A tyrosine on a helix, flanked by leucines and valines, sits at the middle of the site this antibody Fv faces on Moesin/ezrin/radixin homolog 1.

Target sequence: MPKAVNVRVTTIDAELEFAIQPNTTGKQLFDQVVKTIGLREIWFFGLQYTDTKSFSTWLKLNKKVMVQDVKKESPLQFKFRAKFYPEDVAEELIQDITLRLFYLQVLSVDTHDGWTIGKYLNFNCQQQ

Starting design: VH: QVQLQQWGAGLLKPSETLSLTCAVYGGSSGFILESWIRQPPGKGLEWIGEILSGRSINYNPSLKSRVTMSVDTSKNQFSLKVSSVTAADTAVYFCARLDLGKRGEPVWGKGTTVTVSS VL: QSVLTQPPSASGTPGQRVSISCSGSSSNIGRLIVWWYQQLPGTAPKLLIFGNDKRPSGVPDRFSGSKSGTSASLAISGLRSEDEADYYCAATLLRIGLMVFGTGTKVTVL

A model of the two together, with the target as the first chain:
């Protein structure tokens, strides 16, 4: 059997550890994360990694994790973060977990861009 | 700009329930954090709890059994109740509001002095 | 029951630099978002620093915040008599979504 690859996914308020296969896709990893935290409103979120040039990059969900330019370390490191913000948080979000994840990301030290919530992208920005 | 006006009974006897209200003027709805903080005389600030977008509530664990916070969206108000008060609940109580959807700073009420007779 | 510890007092003469530390328990302040508030006597607290090191509009640049893995610090450079006040750090405990205030520091201008 191919060796499992250890992965650490950091949400704003927790660290999650997974073992993935060398052929695991970004979608499969993402699905494990959202299942683990009980998140159903998944449209807004993605996985970030640090690439080999030290830039933060969004994991492509339709590709294998191991073919993407993830910094080589053990375990592999990912951040679970909101990628898009809804225009009306109070009207569009149902789950408390979702609302709290947005709140924590706005307050997070790691999200320099989180302070532009009023100017954040909507779902239409998925086309680019 | 956003302003907060707060009120409630300022003198209580032990075992009574403290009830305070904070009205919001000039604010929008949305992604809003509404909080209560208190300060006993000559002492530091103590966070009591918060309501996120009128629905997700967290309380200070040391007070949780006695505290209830609520919102009245039709009046644009949020409220604090503290049951079974004692002299230790004597403090100035502040309401505060943060619009998380805007680059802004928290807005604070002017405070309400609450005295619990011994 | 989480506590953010500050020195109870600090002092300086006009023009000096005063620094106030804020340290948590043995868990790490490095995962916390730190805020700093100024409180003049008889008034509500006023935000000086948010997001560890950012100043709201209208706060002079002589107020600065910083954070390391074990502590946060507020510095007041060019100390002025109007800076005499109580100063509080505050942090959101990201793991449980709670806010806690520091013990407070009284700054005296000599």
């Amino acid at each position: 059997m191919p060796k499992a690859v250890n992965v650490r996914v950091t949400t704003i308020d927790a660290e999650l550890e997974f073992a993935i296969q060398p052929n695991t896709t970004g979608k499969q990893l993402f699905d494990q994360v959202v299942k683990t935290i009980g998140l159903r409103e998944i449209w807004f979120f993605g996985l970030q990694y640090t690439d080999t040039k030290s830039f933060s990059t969004w994991l492509k969900l339709n590709k294998k994790v191991m073919v993407q330019d993830v910094k080589k370390e053990s375990p592999l490191q990912f951040k679970f973060r909101a990628k898009f913000y809804p225009e009306d948080v109070a009207e569009e979000l149902i789950q408390d977990i979702t609302l709290r994840l947005f709140y924590l990301q706005v307050l997070s030290v790691d999200t320099h861009d989180g302070w532009t919530i009023g100017k954040y992208l909507n779902f239409n920005c998925q086309q680019q | 700009q956003v302003q907060l006006q707060q009120w409630g009974a300022g003198l209580l006897k032990p075992s009574e329930t403290l009830s305070l209200t904070c009205a919001v003027y000039g604010g929008s709805s949305g992604f809003i954090l509404e909080s209560w903080i208190r300060q006993p005389p000559g002492k530091g600030l103590e966070w009591i709890g918060e309501i996120l977008s009128g629905r997700s509530i967290n309380y200070n664990p040391s007070l949780k059994s006695r505290v209830t916070m609520s919102v009245d969206t039709s009046k644009n108000q949020f409220s604090l109740k503290v049951s079974s008060v004692t002299a230790a609940d004597t403090a100035v109580y502040f309401c505060a509001r943060l619009d998380l959807g805007k680059r802004g700073e928290p807005v604070w009420g002017k405070g309400t002095t609450v005295t619990v007779s011994s | 029951q989480s506590v953010l510890t500050q020195p109870p007092s600090a002092s300086g003469t006009p023009g000096q630099r005063v620094s106030i530390s804020c340290s948590g328990s043995s868990s790490n302040i490095g995962r916390l978002i730190v805020w700093w508030y100024q409180q003049l006597p008889g008034t509500a607290p006023k935000l000086l620093i948010f997001g560890n090191d950012k100043r709201p509009s209208g706060v002079p640049d002589r107020f600065s915040g910083s954070k390391s893995g074990t502590s946060a610090s507020l510095a007041i450079s060019g100390l002025r008599s109007e800076d005499e006040a109580d100063y509080y750090c505050a942090a959101t405990l990201l793991r449980i979504g709670l806010m806690v205030f520091g013990t407070g520091t009284k700054v005296t201008v000599l």

All structures and binding outcomes here are computational predictions, and none has been measured. HC and LC mark the antibody's heavy and light chains, each numbered sequentially; residues without either label belong to the target.

At the start, HC Phe31, HC Leu33, HC Leu52 and HC Leu100 surround that tyrosine, Tyr103, while HC Glu50 hydrogen-bonds to it. The light chain lies across Leu107 and its neighbours. Each step modifies the best design so far, the reference, and is judged against it.

Step 1, HC S53N + LC R31D, leaves predicted binding about the same, and the reference stands. Asparagine rests against Leu99 as the serine did. LC Asp31 gives up the arginine's salt bridge to Glu15, which suggests that this charge pair contributes little.

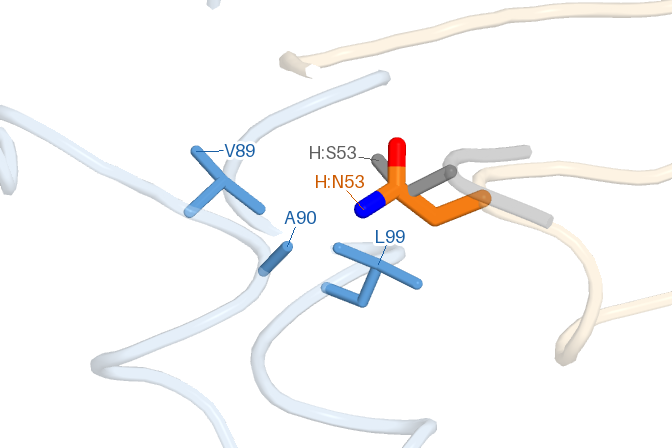
HC S53N near Val89, Ala90 and Leu99, with the old side chain gray, the new one orange and target residues blue. The close-ups each come from a single predicted structure, whose polar contacts are dashed; the description keeps to bonds found in a majority of the models.

Step 2, HC R55K + LC R31T, is predicted to be harmless, but brings no gain and is not kept. Lysine preserves the arginine's contact with Leu99 and its hydrogen bond to the Leu93 backbone, and also reaches the backbone of Ala90. The Glu15 salt bridge disappears again, and HC Phe31 leaves Leu99, at no net cost.

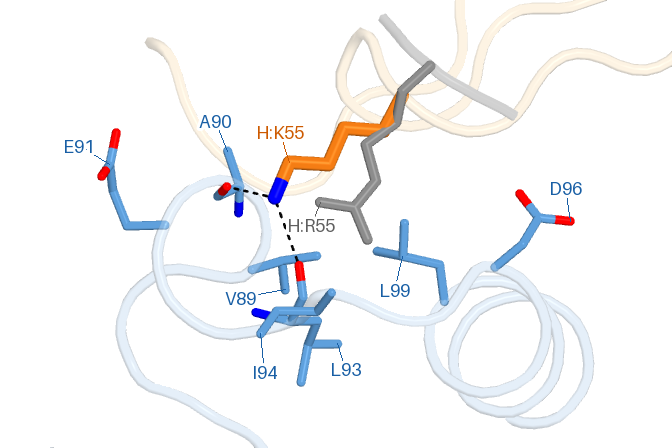
HC R55K beside Ala90, Leu93 and Leu99.

With step 3, LC G51W, the design is predicted to bind more tightly and becomes the reference. The glycine in CDR-L2 only grazed Trp115, whereas the indole lies against Val106. LC Leu32 also settles onto Leu107 and Ser108, and HC Arg55 gains a hydrogen bond to the Ala90 backbone. Covering more of the helix's nonpolar surface is a likely source of the gain.

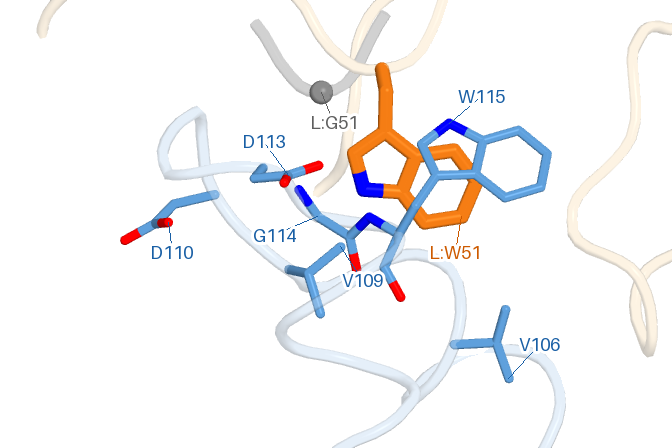
LC G51W with Val106, Val109 and Trp115.

Step 4, HC L52F, comes out behind in the prediction, so leucine stays. The ring still meets Leu99 and Tyr103 but lacks the leucine's contact with Arg100. The antibody shifts, losing hydrogen bonds from HC Ser56 to Arg100 and from HC Arg55 to Ala90. Phenylalanine is probably too bulky to let CDR-H2 sit as before.

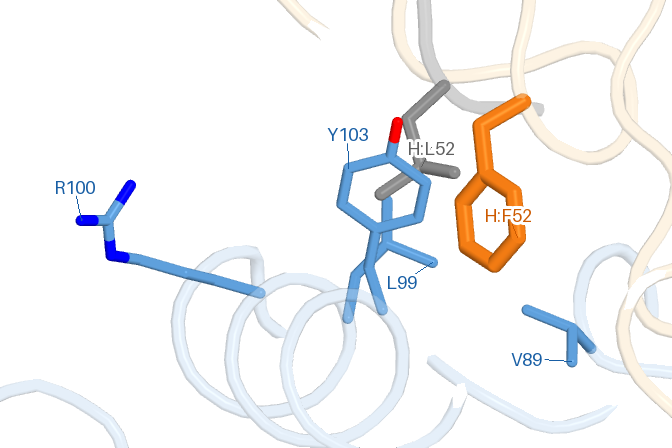
HC L52F among Leu99, Arg100 and Tyr103.

Step 5, HC N58D + HC R103F, is predicted to be harmful and is dropped. HC Phe103 reaches Val106 where the arginine only brushed Trp115, but HC Asp58 retains little of the asparagine's contact with Arg100, despite its complementary charge. Arg100 also loses its salt bridge with HC Glu50 and its packing with HC Leu52. These losses may outweigh gains such as a salt bridge from HC Arg55 to Asp96, though neither substitution can be blamed alone.

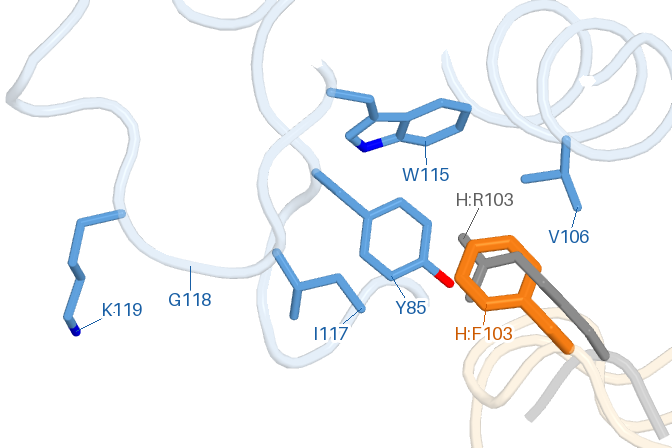
HC R103F near Val106, Trp115 and Ile117.

In step 6, HC G104R gives a design predicted to bind more weakly, and glycine is retained. Neither residue has a stable contact with the target, yet the antibody moves, taking LC Trp51 off Val106 and LC Leu32 off Leu107 and Ser108. The effect looks indirect: CDR-H3 may need glycine's small size or backbone freedom here.

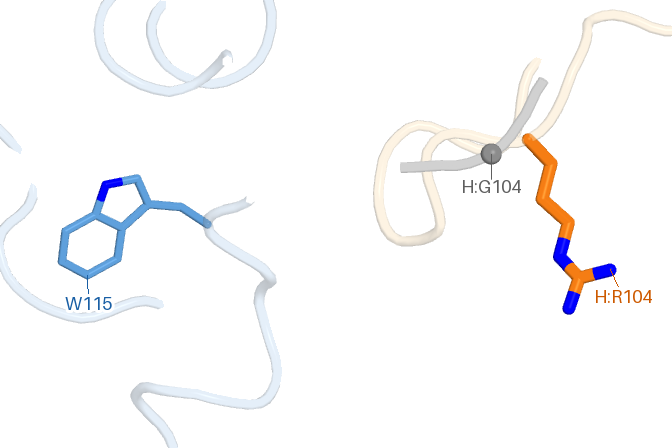
HC G104R shown with Trp115.

Step 7, LC F50I + LC N52T, comes out level in the prediction, leaving the reference unchanged. Framework position LC 50 is off the target with either side chain, and threonine removes only a glancing contact with Val109. A new hydrogen bond from HC Arg103 to the Val106 backbone brings no evident net benefit.

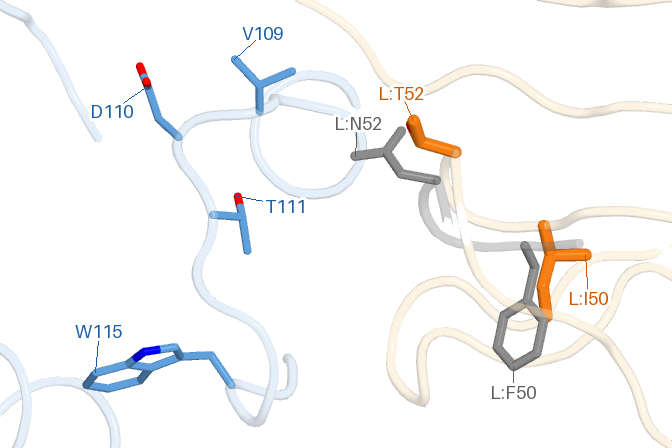
LC F50I + LC N52T with Val109, Asp110 and Trp115.

Step 8, HC L33N + LC L93D, is predicted to be helpful, and both substitutions enter the reference. Where HC Leu33 simply leaned on Tyr103, asparagine hydrogen-bonds to it, and HC Glu50 now packs against the tyrosine too. HC Ser56 loses its hydrogen bonding to Arg100. A small amide suits a ring that carries a hydroxyl, so HC Asn33 is the tempting explanation. However, an indirect contribution from LC 93, which has no lasting target contact before or after, cannot be excluded.

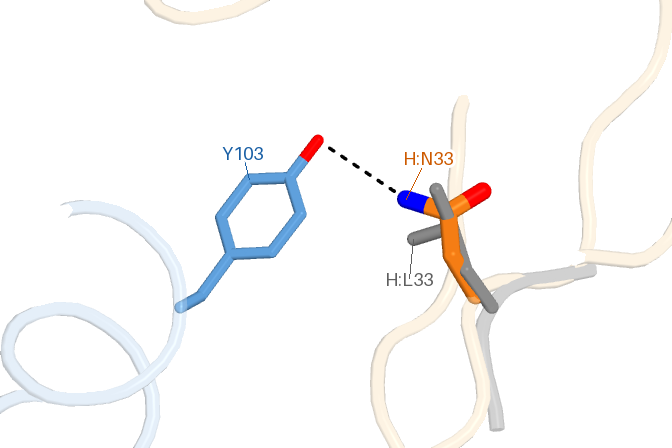
HC L33N next to Tyr103.

Step 9, HC L100H + LC G97E, is predicted to bind far more weakly and is discarded. In the reference, HC Leu100 presses on Tyr103 and LC Gly97 just reaches Arg100. The variant cannot be placed reliably on the target, so there are no new contacts to read. A polar imidazole may spoil the packing around the tyrosine, or glutamate may not fit where glycine did.

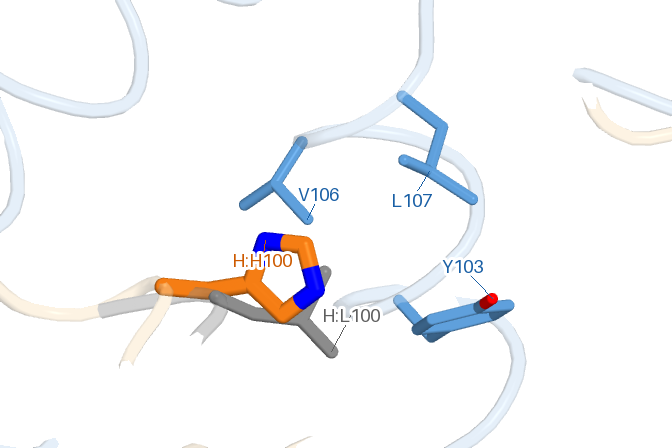
HC L100H with Tyr103, Val106 and Leu107.

Step 10, HC R55W + LC L32H, falls behind the reference in the prediction and is not adopted. Tryptophan spreads over Leu93 through Asp96 and onto Leu99, but forfeits the arginine's hydrogen bond to the Leu93 backbone. Histidine keeps the leucine's contacts with Leu107 and Ser108. Elsewhere, HC Ser56 bonds to Asp96 and LC Leu94 leaves Ile12. The broader contact may fail to repay the lost backbone bond, or histidine may be a poorer partner for Leu107.

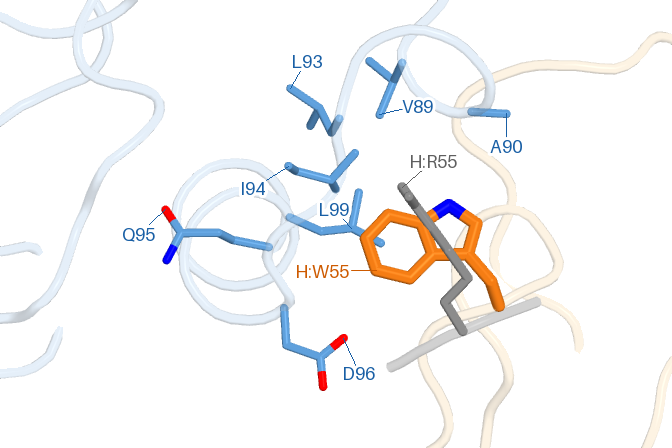
HC R55W along Leu93, Ile94, Gln95, Asp96 and Leu99.

For step 11, LC L32W + LC I33M, the prediction is weaker binding, so the reference holds. Tryptophan stays on Leu107 and Ser108 and adds a hydrogen bond to the Leu104 backbone. Methionine keeps the main-chain bond to Leu107, but its packing moves from that leucine to Ser108, Val109 and His112. LC Leu94 meanwhile loses Ile12 and Leu104, suggesting that longer side chains in CDR-L1 disturb the neighbouring CDR-L3.

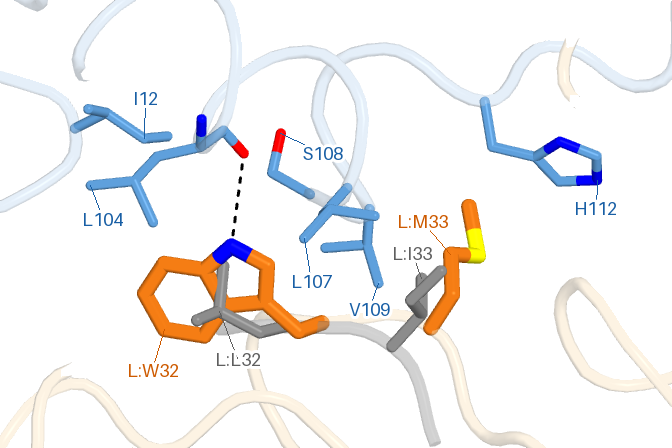
LC L32W + LC I33M around Leu104, Leu107, Ser108 and His112.

Step 12, HC F31M + LC W51V, makes little difference to predicted binding and is not carried forward. Methionine holds Val89, Phe102 and Tyr103 but not the phenylalanine's contacts with Tyr85 and Leu99. Valine meets His112 and Ile117 instead of Val106 and Leu107. As the antibody repositions, HC Leu100 gains Leu107 and HC Glu50 lets go of Tyr103. The contacts do not readily explain why these losses cost so little.

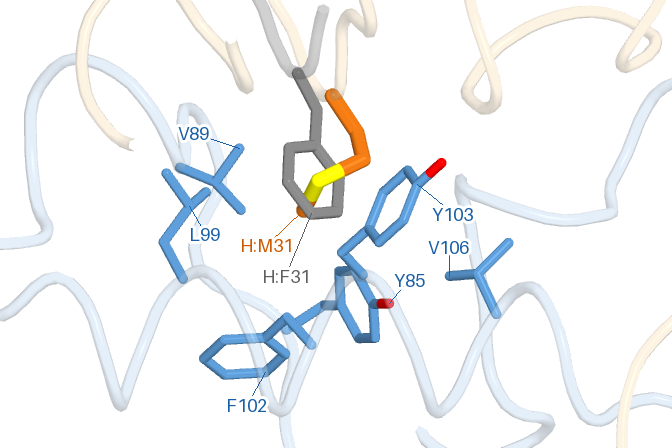
HC F31M among Tyr85, Val89, Leu99, Phe102 and Tyr103.

Step 13, HC R103L + LC W51G, comes out ahead in the prediction and becomes the reference. Returning LC 51 to glycine removes the tryptophan from Val106 and Leu107, leaving a faint contact with His112. HC Leu103 now covers Val106, whereas the arginine lay against Trp115. The heavy chain appears to take over the tryptophan's job with a compact aliphatic side chain, although the effects of the two substitutions cannot be separated.

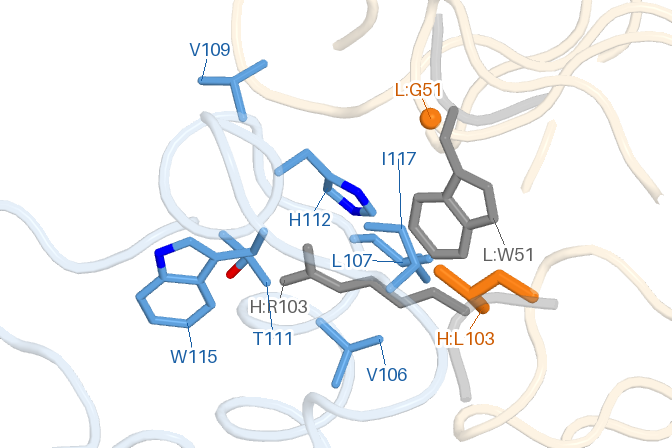
HC R103L + LC W51G with Val106, Leu107, His112 and Trp115.

Step 14, HC E50Y + LC R31S, is predicted to be very harmful, and the reference stays. Beforehand, HC Glu50 hydrogen-bonds to Tyr103 and LC Arg31 pairs with Val109 through the main chain; the variant has no dependable bound arrangement. Since LC 31 accepted aspartate and threonine in an earlier background, suspicion falls on HC Tyr50, whose ring may crowd Tyr103.

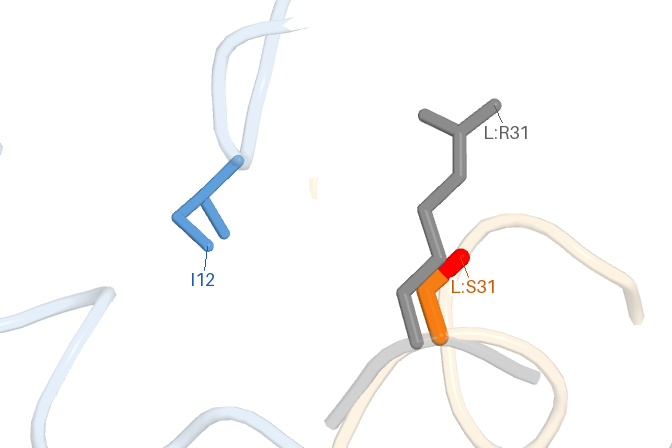
LC R31S with Ile12, the variant laid onto the earlier design's pose.

The best design is that of step 13, predicted to bind far more tightly than the start, with moderate confidence in its modelled interface. It carries HC L33N + HC R103L + LC L93D.

Final design: VH: QVQLQQWGAGLLKPSETLSLTCAVYGGSSGFINESWIRQPPGKGLEWIGEILSGRSINYNPSLKSRVTMSVDTSKNQFSLKVSSVTAADTAVYFCARLDLGKLGEPVWGKGTTVTVSS VL: QSVLTQPPSASGTPGQRVSISCSGSSSNIGRLIVWWYQQLPGTAPKLLIFGNDKRPSGVPDRFSGSKSGTSASLAISGLRSEDEADYYCAATDLRIGLMVFGTGTKVTVL

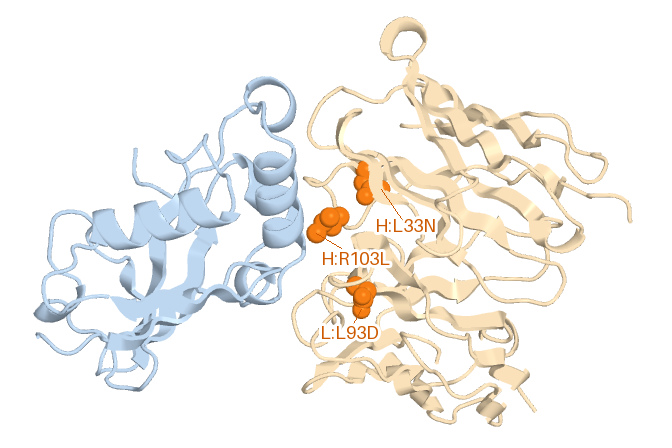
The whole final complex, with the target pale blue, the antibody pale orange and side chains that differ from the start as orange spheres.

The predictions favor a binder that serves both sides of Tyr103's chemistry: nonpolar packing from HC Phe31, HC Leu52 and HC Leu100, and hydrogen bonds from HC Asn33 and HC Glu50. They also favor a hydrophobic partner for Val106, supplied by HC Leu103 or LC Trp51, although reaching that valine does not guarantee a gain. Medium-sized aliphatic side chains at LC 32 and LC 33 suit Leu107, with LC Leu94 against Leu104. At the edge, arginine or lysine at HC 55 can donate a hydrogen bond to the Leu93 backbone, while the Glu15 salt bridge appears dispensable.

The predictions argue directly against phenylalanine at HC 52 and arginine in place of HC Gly104. With less certainty, because the substitutions came in pairs, they also disfavor tyrosine at HC 50, histidine at HC 100, glutamate at LC 97, aspartate at HC 58, and aromatic rings at HC 55 or LC 32, even where the larger side chain touches more of the target.